Client: The target is the Double-GTPase 1 domain-containing protein from Burkholderiaceae.

Target sequence: MTQKLVIAGMPDSGKSTFIIALRHLLISQDVATQLRASRLSASEKHLNKLEQKWLACEPLKRTEQLEEEWVSFFVVKDGDATEAQIVLPDFSGEAFRRPAATGNCSTETARMLAELDGMLLFTNADRGADDVRLEALDVLADDATDTDGDASKSEDASHQDTSRNDESDDRSASELSVPFDPINMPEEPLVVELLQILNRRPRIPTKRSLAVIVSAWDAVEDSGMSPTQWLELHRPMLWQYLENNADLWEIRVYGVSAQGGKLPEEKSALQAKVPGQRVQIVGHNAHPHDLTAPIDWLMTSSGSPGT

Starting minibinder: GKPEHPFTFISRKKDYEKVLKSIEVYGKFYGEYLRMIYDKDKLKDFSEEDKEEMRKLAEKYGAKLIIE

Consultant: Every structure and effect here is predicted, and none is measured.

Client: The first candidate changes binder lysine 18 to asparagine. In the first helix, Lys18 forms a salt bridge with target Glu243. Is binding worse or better?

Consultant: Better, by prediction. Asn18 hydrogen-bonds to target Gln240, and the binder shifts so that its Lys13 pairs with Glu243, which may make up for the lost bridge. This becomes the working design.

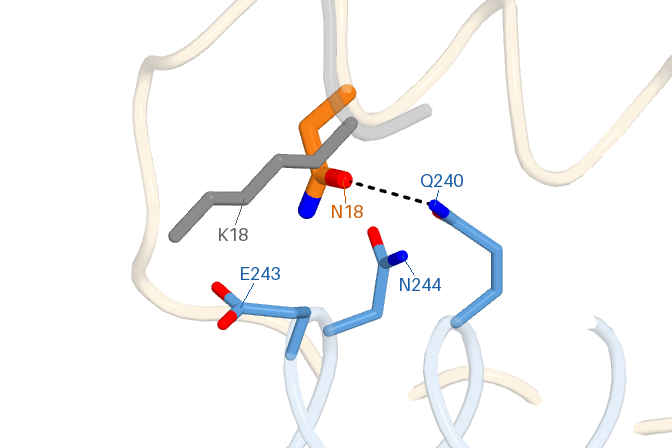
Lysine 18 to asparagine near target Gln240, Glu243 and Asn244, with the old side chain gray, the new one orange and target residues blue. Throughout, dashed lines are the polar contacts of just the one model drawn; a bond that most other predictions lack is treated as absent in the text.

Client: Binder Arg12, in a loop, rests against target Asp247. What does arginine 12 to proline do to affinity?

Consultant: It lowers predicted affinity sharply, leaving no reliable bound pose. Proline removes a positive charge beside an acid and may bend the backbone unfavorably.

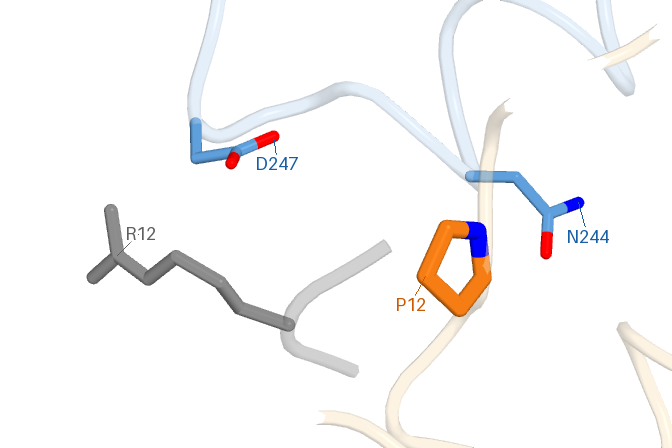
Arginine 12 to proline, overlaid on the earlier pose near target Asn244 and Asp247.

Client: Binder Phe9, in the first strand, packs against target Tyr241 and Asn244, while binder Ser22 grazes Gln240 and Asn244. Does phenylalanine 9 to tryptophan with serine 22 to arginine cost us anything?

Consultant: Yes, much of the predicted binding is lost, and the binder's placement becomes uncertain. Either larger side chain could crowd the interface.

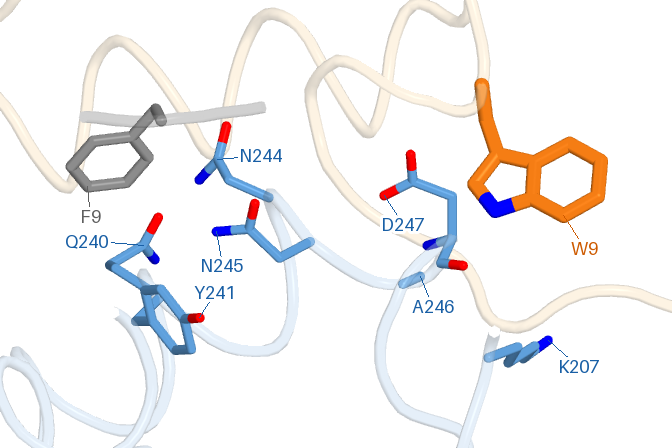
Phenylalanine 9 to tryptophan, overlaid on the earlier pose near target Gln240, Tyr241 and Asn244.

Client: Does phenylalanine 9 to tyrosine alone, at that same contact with target Tyr241 and Asn244, make the binder stick better?

Consultant: No, modelled binding is far worse. Tyr9 only brushes those residues, and the binder shifts, losing contacts that include its Lys13 salt bridge. The site probably accommodates the added hydroxyl poorly.

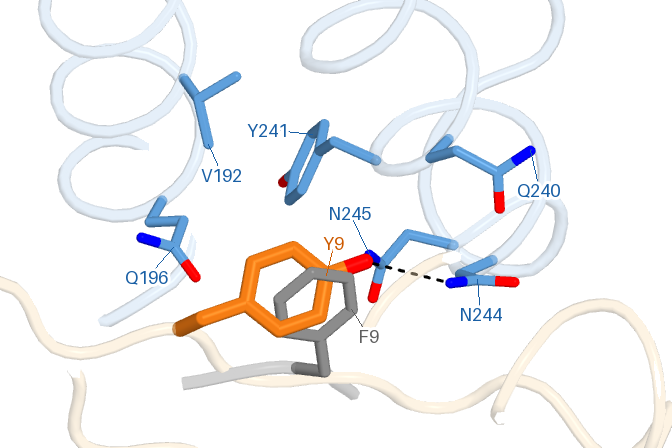
Phenylalanine 9 to tyrosine in the new pose, near target Gln196, Tyr241 and Asn244.

Client: Binder Phe7 lies against target Val192, Glu193 and Gln196, and binder Lys13 pairs with Glu243. Is binding worse or better with phenylalanine 7 to leucine plus lysine 13 to histidine?

Consultant: It is predicted to be far worse, with no dependable pose. Losing the phenyl ring may matter, but the two effects cannot be separated.

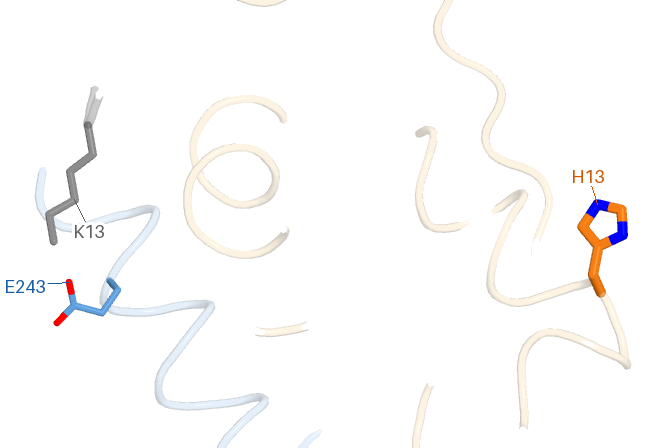
Lysine 13 to histidine, overlaid on the earlier pose beside target Glu243.

Client: What does phenylalanine 7 to serine do alone, replacing the ring against target Val192, Glu193 and Gln196?

Consultant: It greatly lowers expected affinity, and no convincing complex forms. Serine is probably too small and polar to cover that surface.

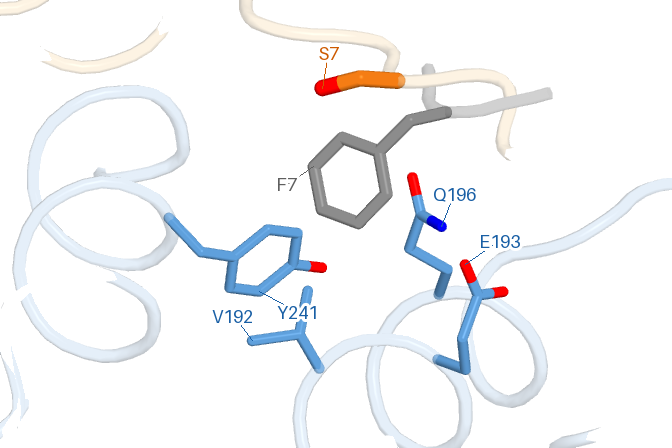
Phenylalanine 7 to serine, overlaid on the earlier pose near target Val192, Glu193 and Gln196.

Client: Does lysine 13 to alanine cost us anything, given that loop residue's salt bridge with target Glu243?

Consultant: No, it brings a large predicted gain. The pose shifts, and Ala13 nestles against target Asn244 with a hydrogen bond between their backbones. The backbone of binder Arg12 also bonds to target Asn245, and binder Tyr30 meets target Pro189. A small side chain may let the loop settle closer. The working design now carries Ala13 and Asn18.

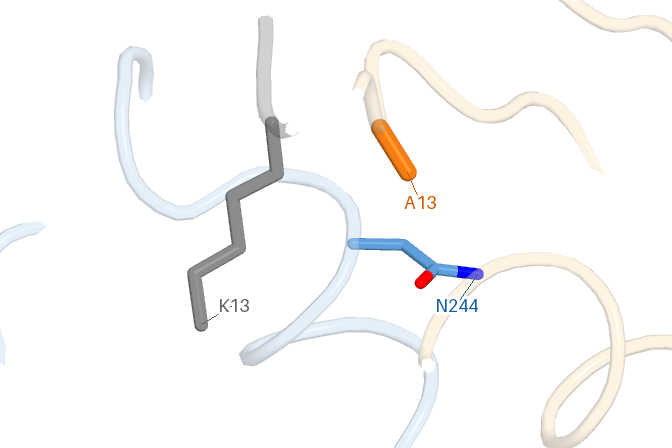
Lysine 13 to alanine in the new pose, beside target Asn244.

Client: Binder Ile10 touches target Gln196, and its backbone hydrogen-bonds to Gln196 and Asn245. Binder Asn18 now only skims target Gln240, Glu243 and Asn244. Does isoleucine 10 to valine with asparagine 18 to isoleucine improve the grip?

Consultant: No, computed binding is far worse, without a trustworthy pose. Valine may thin the strand's packing, or isoleucine may suit position 18 poorly.

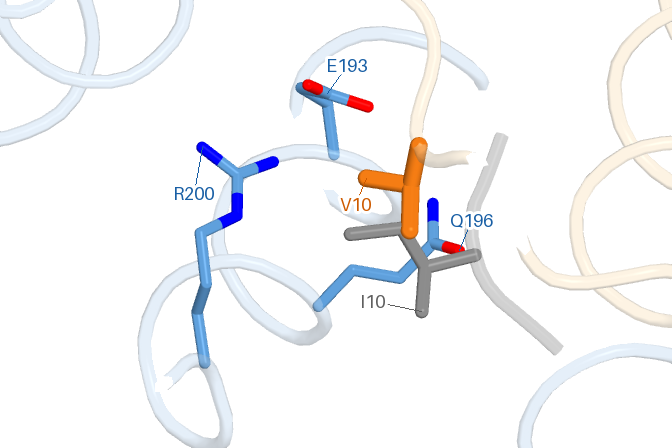
Isoleucine 10 to valine near target Glu193, Gln196 and Arg200.

Client: Is binding worse or better with just asparagine 18 to valine, at that light contact with target Gln240, Glu243 and Asn244?

Consultant: Far worse in the prediction, again with no settled placement. Valine is nonpolar and branches close to the backbone, which may suit neither the helix nor its polar neighbors.

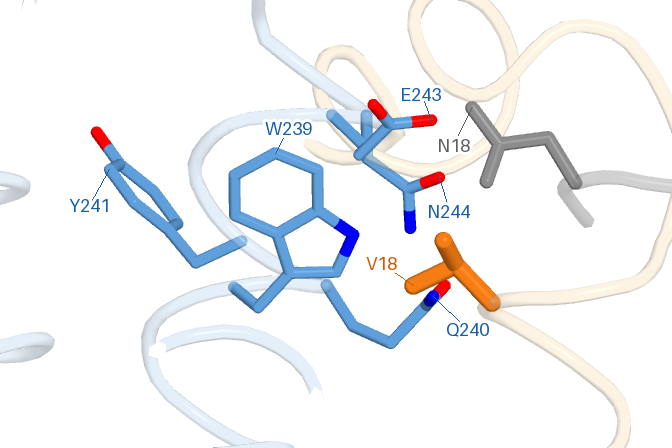
Asparagine 18 to valine, overlaid on the earlier pose near target Gln240, Glu243 and Asn244.

Client: Binder His5, in a loop, grazes target Ala101 and Pro182, and Asn18 has the same light contacts. What does histidine 5 to tyrosine with asparagine 18 to isoleucine do to affinity?

Consultant: Predicted affinity falls steeply. The binder docks differently, with Ile18 against target Pro236 and Gln240, and Tyr5 just reaching target Thr102. Either edit could drive that move, though isoleucine shares valine's branching.

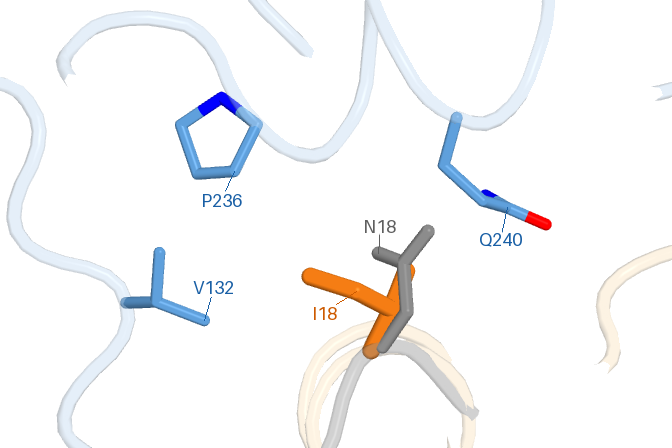
Asparagine 18 to isoleucine in the new pose, near target Val132, Pro236 and Gln240.

Client: Binder Tyr26, in the first helix, leans on target Met237 and hydrogen-bonds to its backbone. Does tyrosine 26 to leucine cost us anything when paired with returning the lightly engaged asparagine 18 to lysine?

Consultant: No, modelled binding improves. Leu26 packs against target Pro236, Met237 and Gln240, while Lys18 makes only glancing contact. In the shifted pose, binder Phe7 reaches target Pro186, and binder Phe9 gains Met237 and Gln240. Leucine plausibly suits this largely nonpolar patch, but its effect is not isolated. Both edits join Ala13 in the working design.

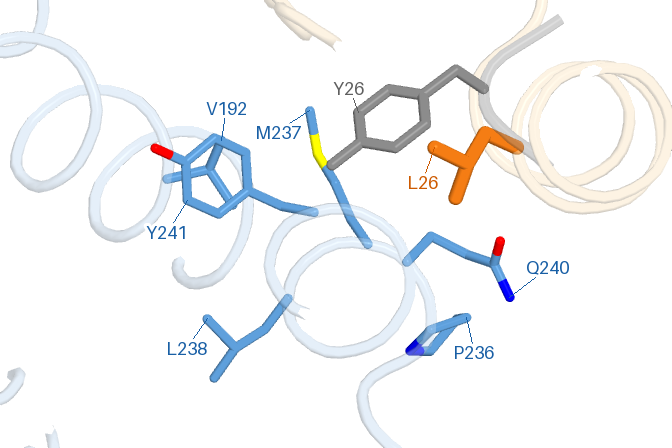
Tyrosine 26 to leucine near target Pro236, Met237 and Gln240.

Client: Binder Lys18 skims target Gln240, Glu243 and Asn244, and binder Glu32 has no lasting contact. Does lysine 18 to threonine with glutamate 32 to valine make it stick better?

Consultant: No, binding is expected to be much worse. Thr18 touches target Asn244 and Val32 stays unengaged, but the shifted binder loses packing against target Pro236 and Asp130. Threonine also branches near the backbone, although Val32 could contribute.

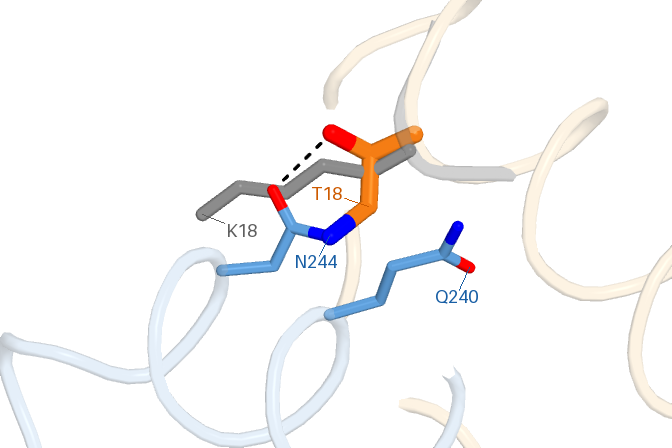
Lysine 18 to threonine in the new pose, near target Gln240 and Asn244.

Client: Binder Phe7 now sits among target Phe180, Met185, Pro186 and Pro189. Is binding worse or better with phenylalanine 7 to arginine?

Consultant: Far worse, as computed, and no reliable pose emerges. A charged group is probably unwelcome in that hydrophobic cluster.

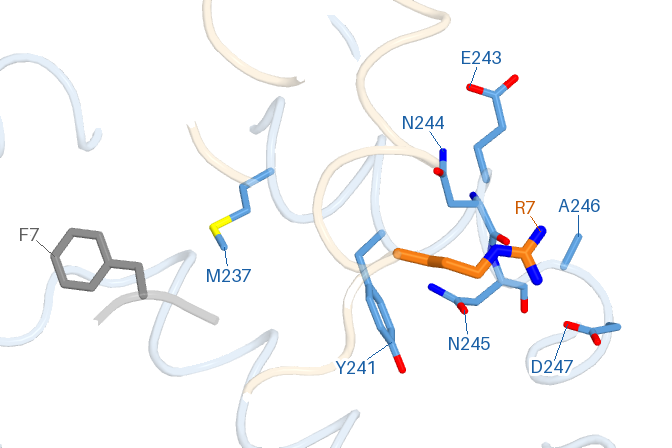
Phenylalanine 7 to arginine, overlaid on the earlier pose with target Met237, Tyr241 and Asn244.

Client: What does phenylalanine 7 to histidine do in that same cluster?

Consultant: It cuts predicted affinity heavily. His7 holds no steady contact, and as the pose shifts, binder Pro6 leaves target Phe180. A smaller, more polar ring apparently cannot stand in for phenylalanine.

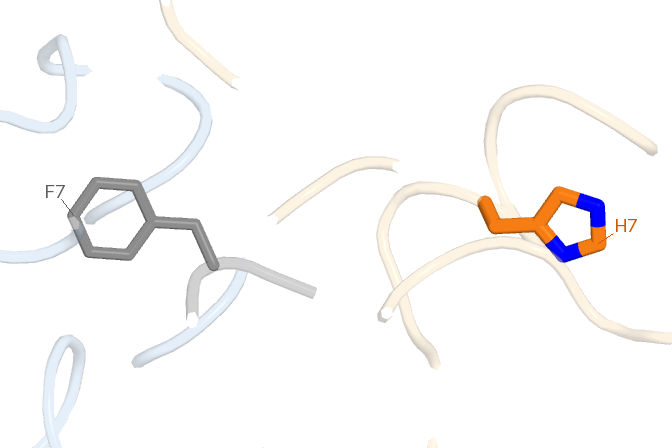
Phenylalanine 7 to histidine in the new pose, with no target residue close enough to draw.

Client: Binder Lys21 forms a salt bridge with target Glu232, while Glu32 remains unengaged. Does lysine 21 to glutamate with glutamate 32 to aspartate cost us anything?

Consultant: No, predicted binding holds about level. Glu21 lies near the like charge of Glu232 but hydrogen-bonds to target Gln240, and Asp32 finds no steady partner. That bond and new packing against target Leu134 may offset the repulsion. Neither edit is kept.

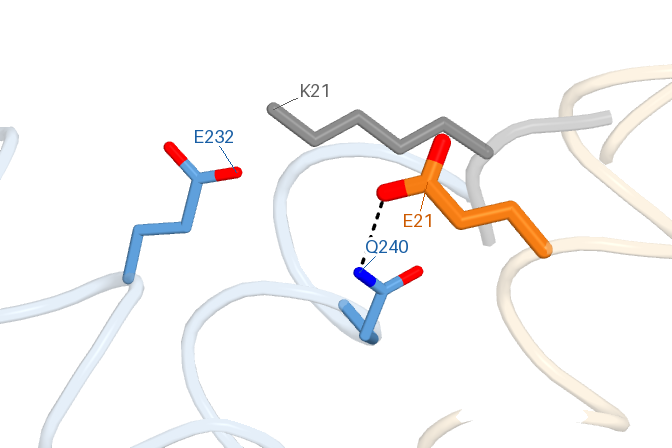
Lysine 21 to glutamate near target Glu232 and Gln240.

Client: Binder Lys2, in a loop, has no stable target contact. Does lysine 2 to tryptophan tighten binding?

Consultant: No, modelled binding stays roughly where it was. Trp2 lies against target Phe180 and Asn184 and hydrogen-bonds to the backbone of Val178. However, binder Pro6 and Phe7 lose Phe180, so this may simply trade contacts. The working design keeps Lys2.

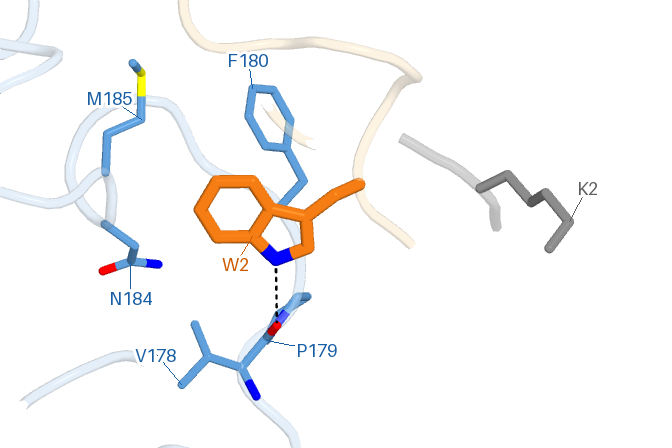
Lysine 2 to tryptophan in the new pose, near target Val178, Phe180 and Asn184.

Client: Which design ranks best overall?

Consultant: The one with lysine 13 to alanine and tyrosine 26 to leucine, with position 18 back at lysine. It is predicted to bind far better than the start, and its modelled interface is confident.

Final sequence: GKPEHPFTFISRAKDYEKVLKSIEVLGKFYGEYLRMIYDKDKLKDFSEEDKEEMRKLAEKYGAKLIIE

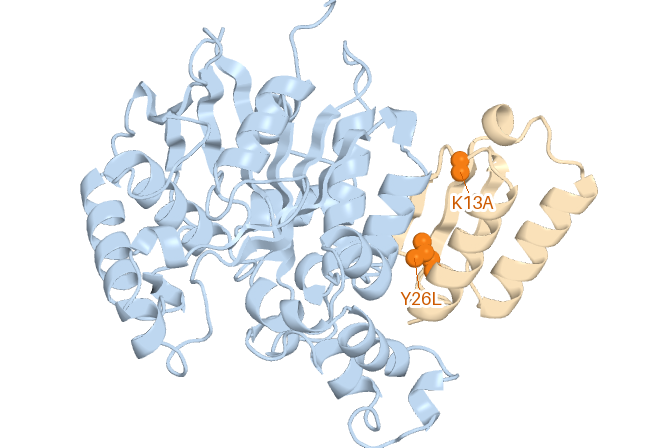
The final complex, with the target pale blue, the binder pale orange and side chains that differ from the start as orange spheres.

Client: What does this target want from a binder?

Consultant: The predictions favor phenylalanine at binder positions 7 and 9, the first against target Phe180, Met185, Pro186 and Pro189, the second against Met237, Gln240, Tyr241 and Asn244. They favor backbone hydrogen bonds from binder Thr8, Ile10, Arg12 and a small Ala13 to target Gln196, Asn244 and Asn245. In the binder's helix, the best design sets nonpolar Leu26 against target Pro236 and Met237, while Tyr30 hydrogen-bonds to target Asp130 and Glu188. Binder position 18 does well with lysine or asparagine, and positions 2 and 21 appear more forgiving.

The predictions argue against polar or charged replacements for Phe7, an added hydroxyl on Phe9, proline at 12, and valine or probably any similarly branched side chain at 18.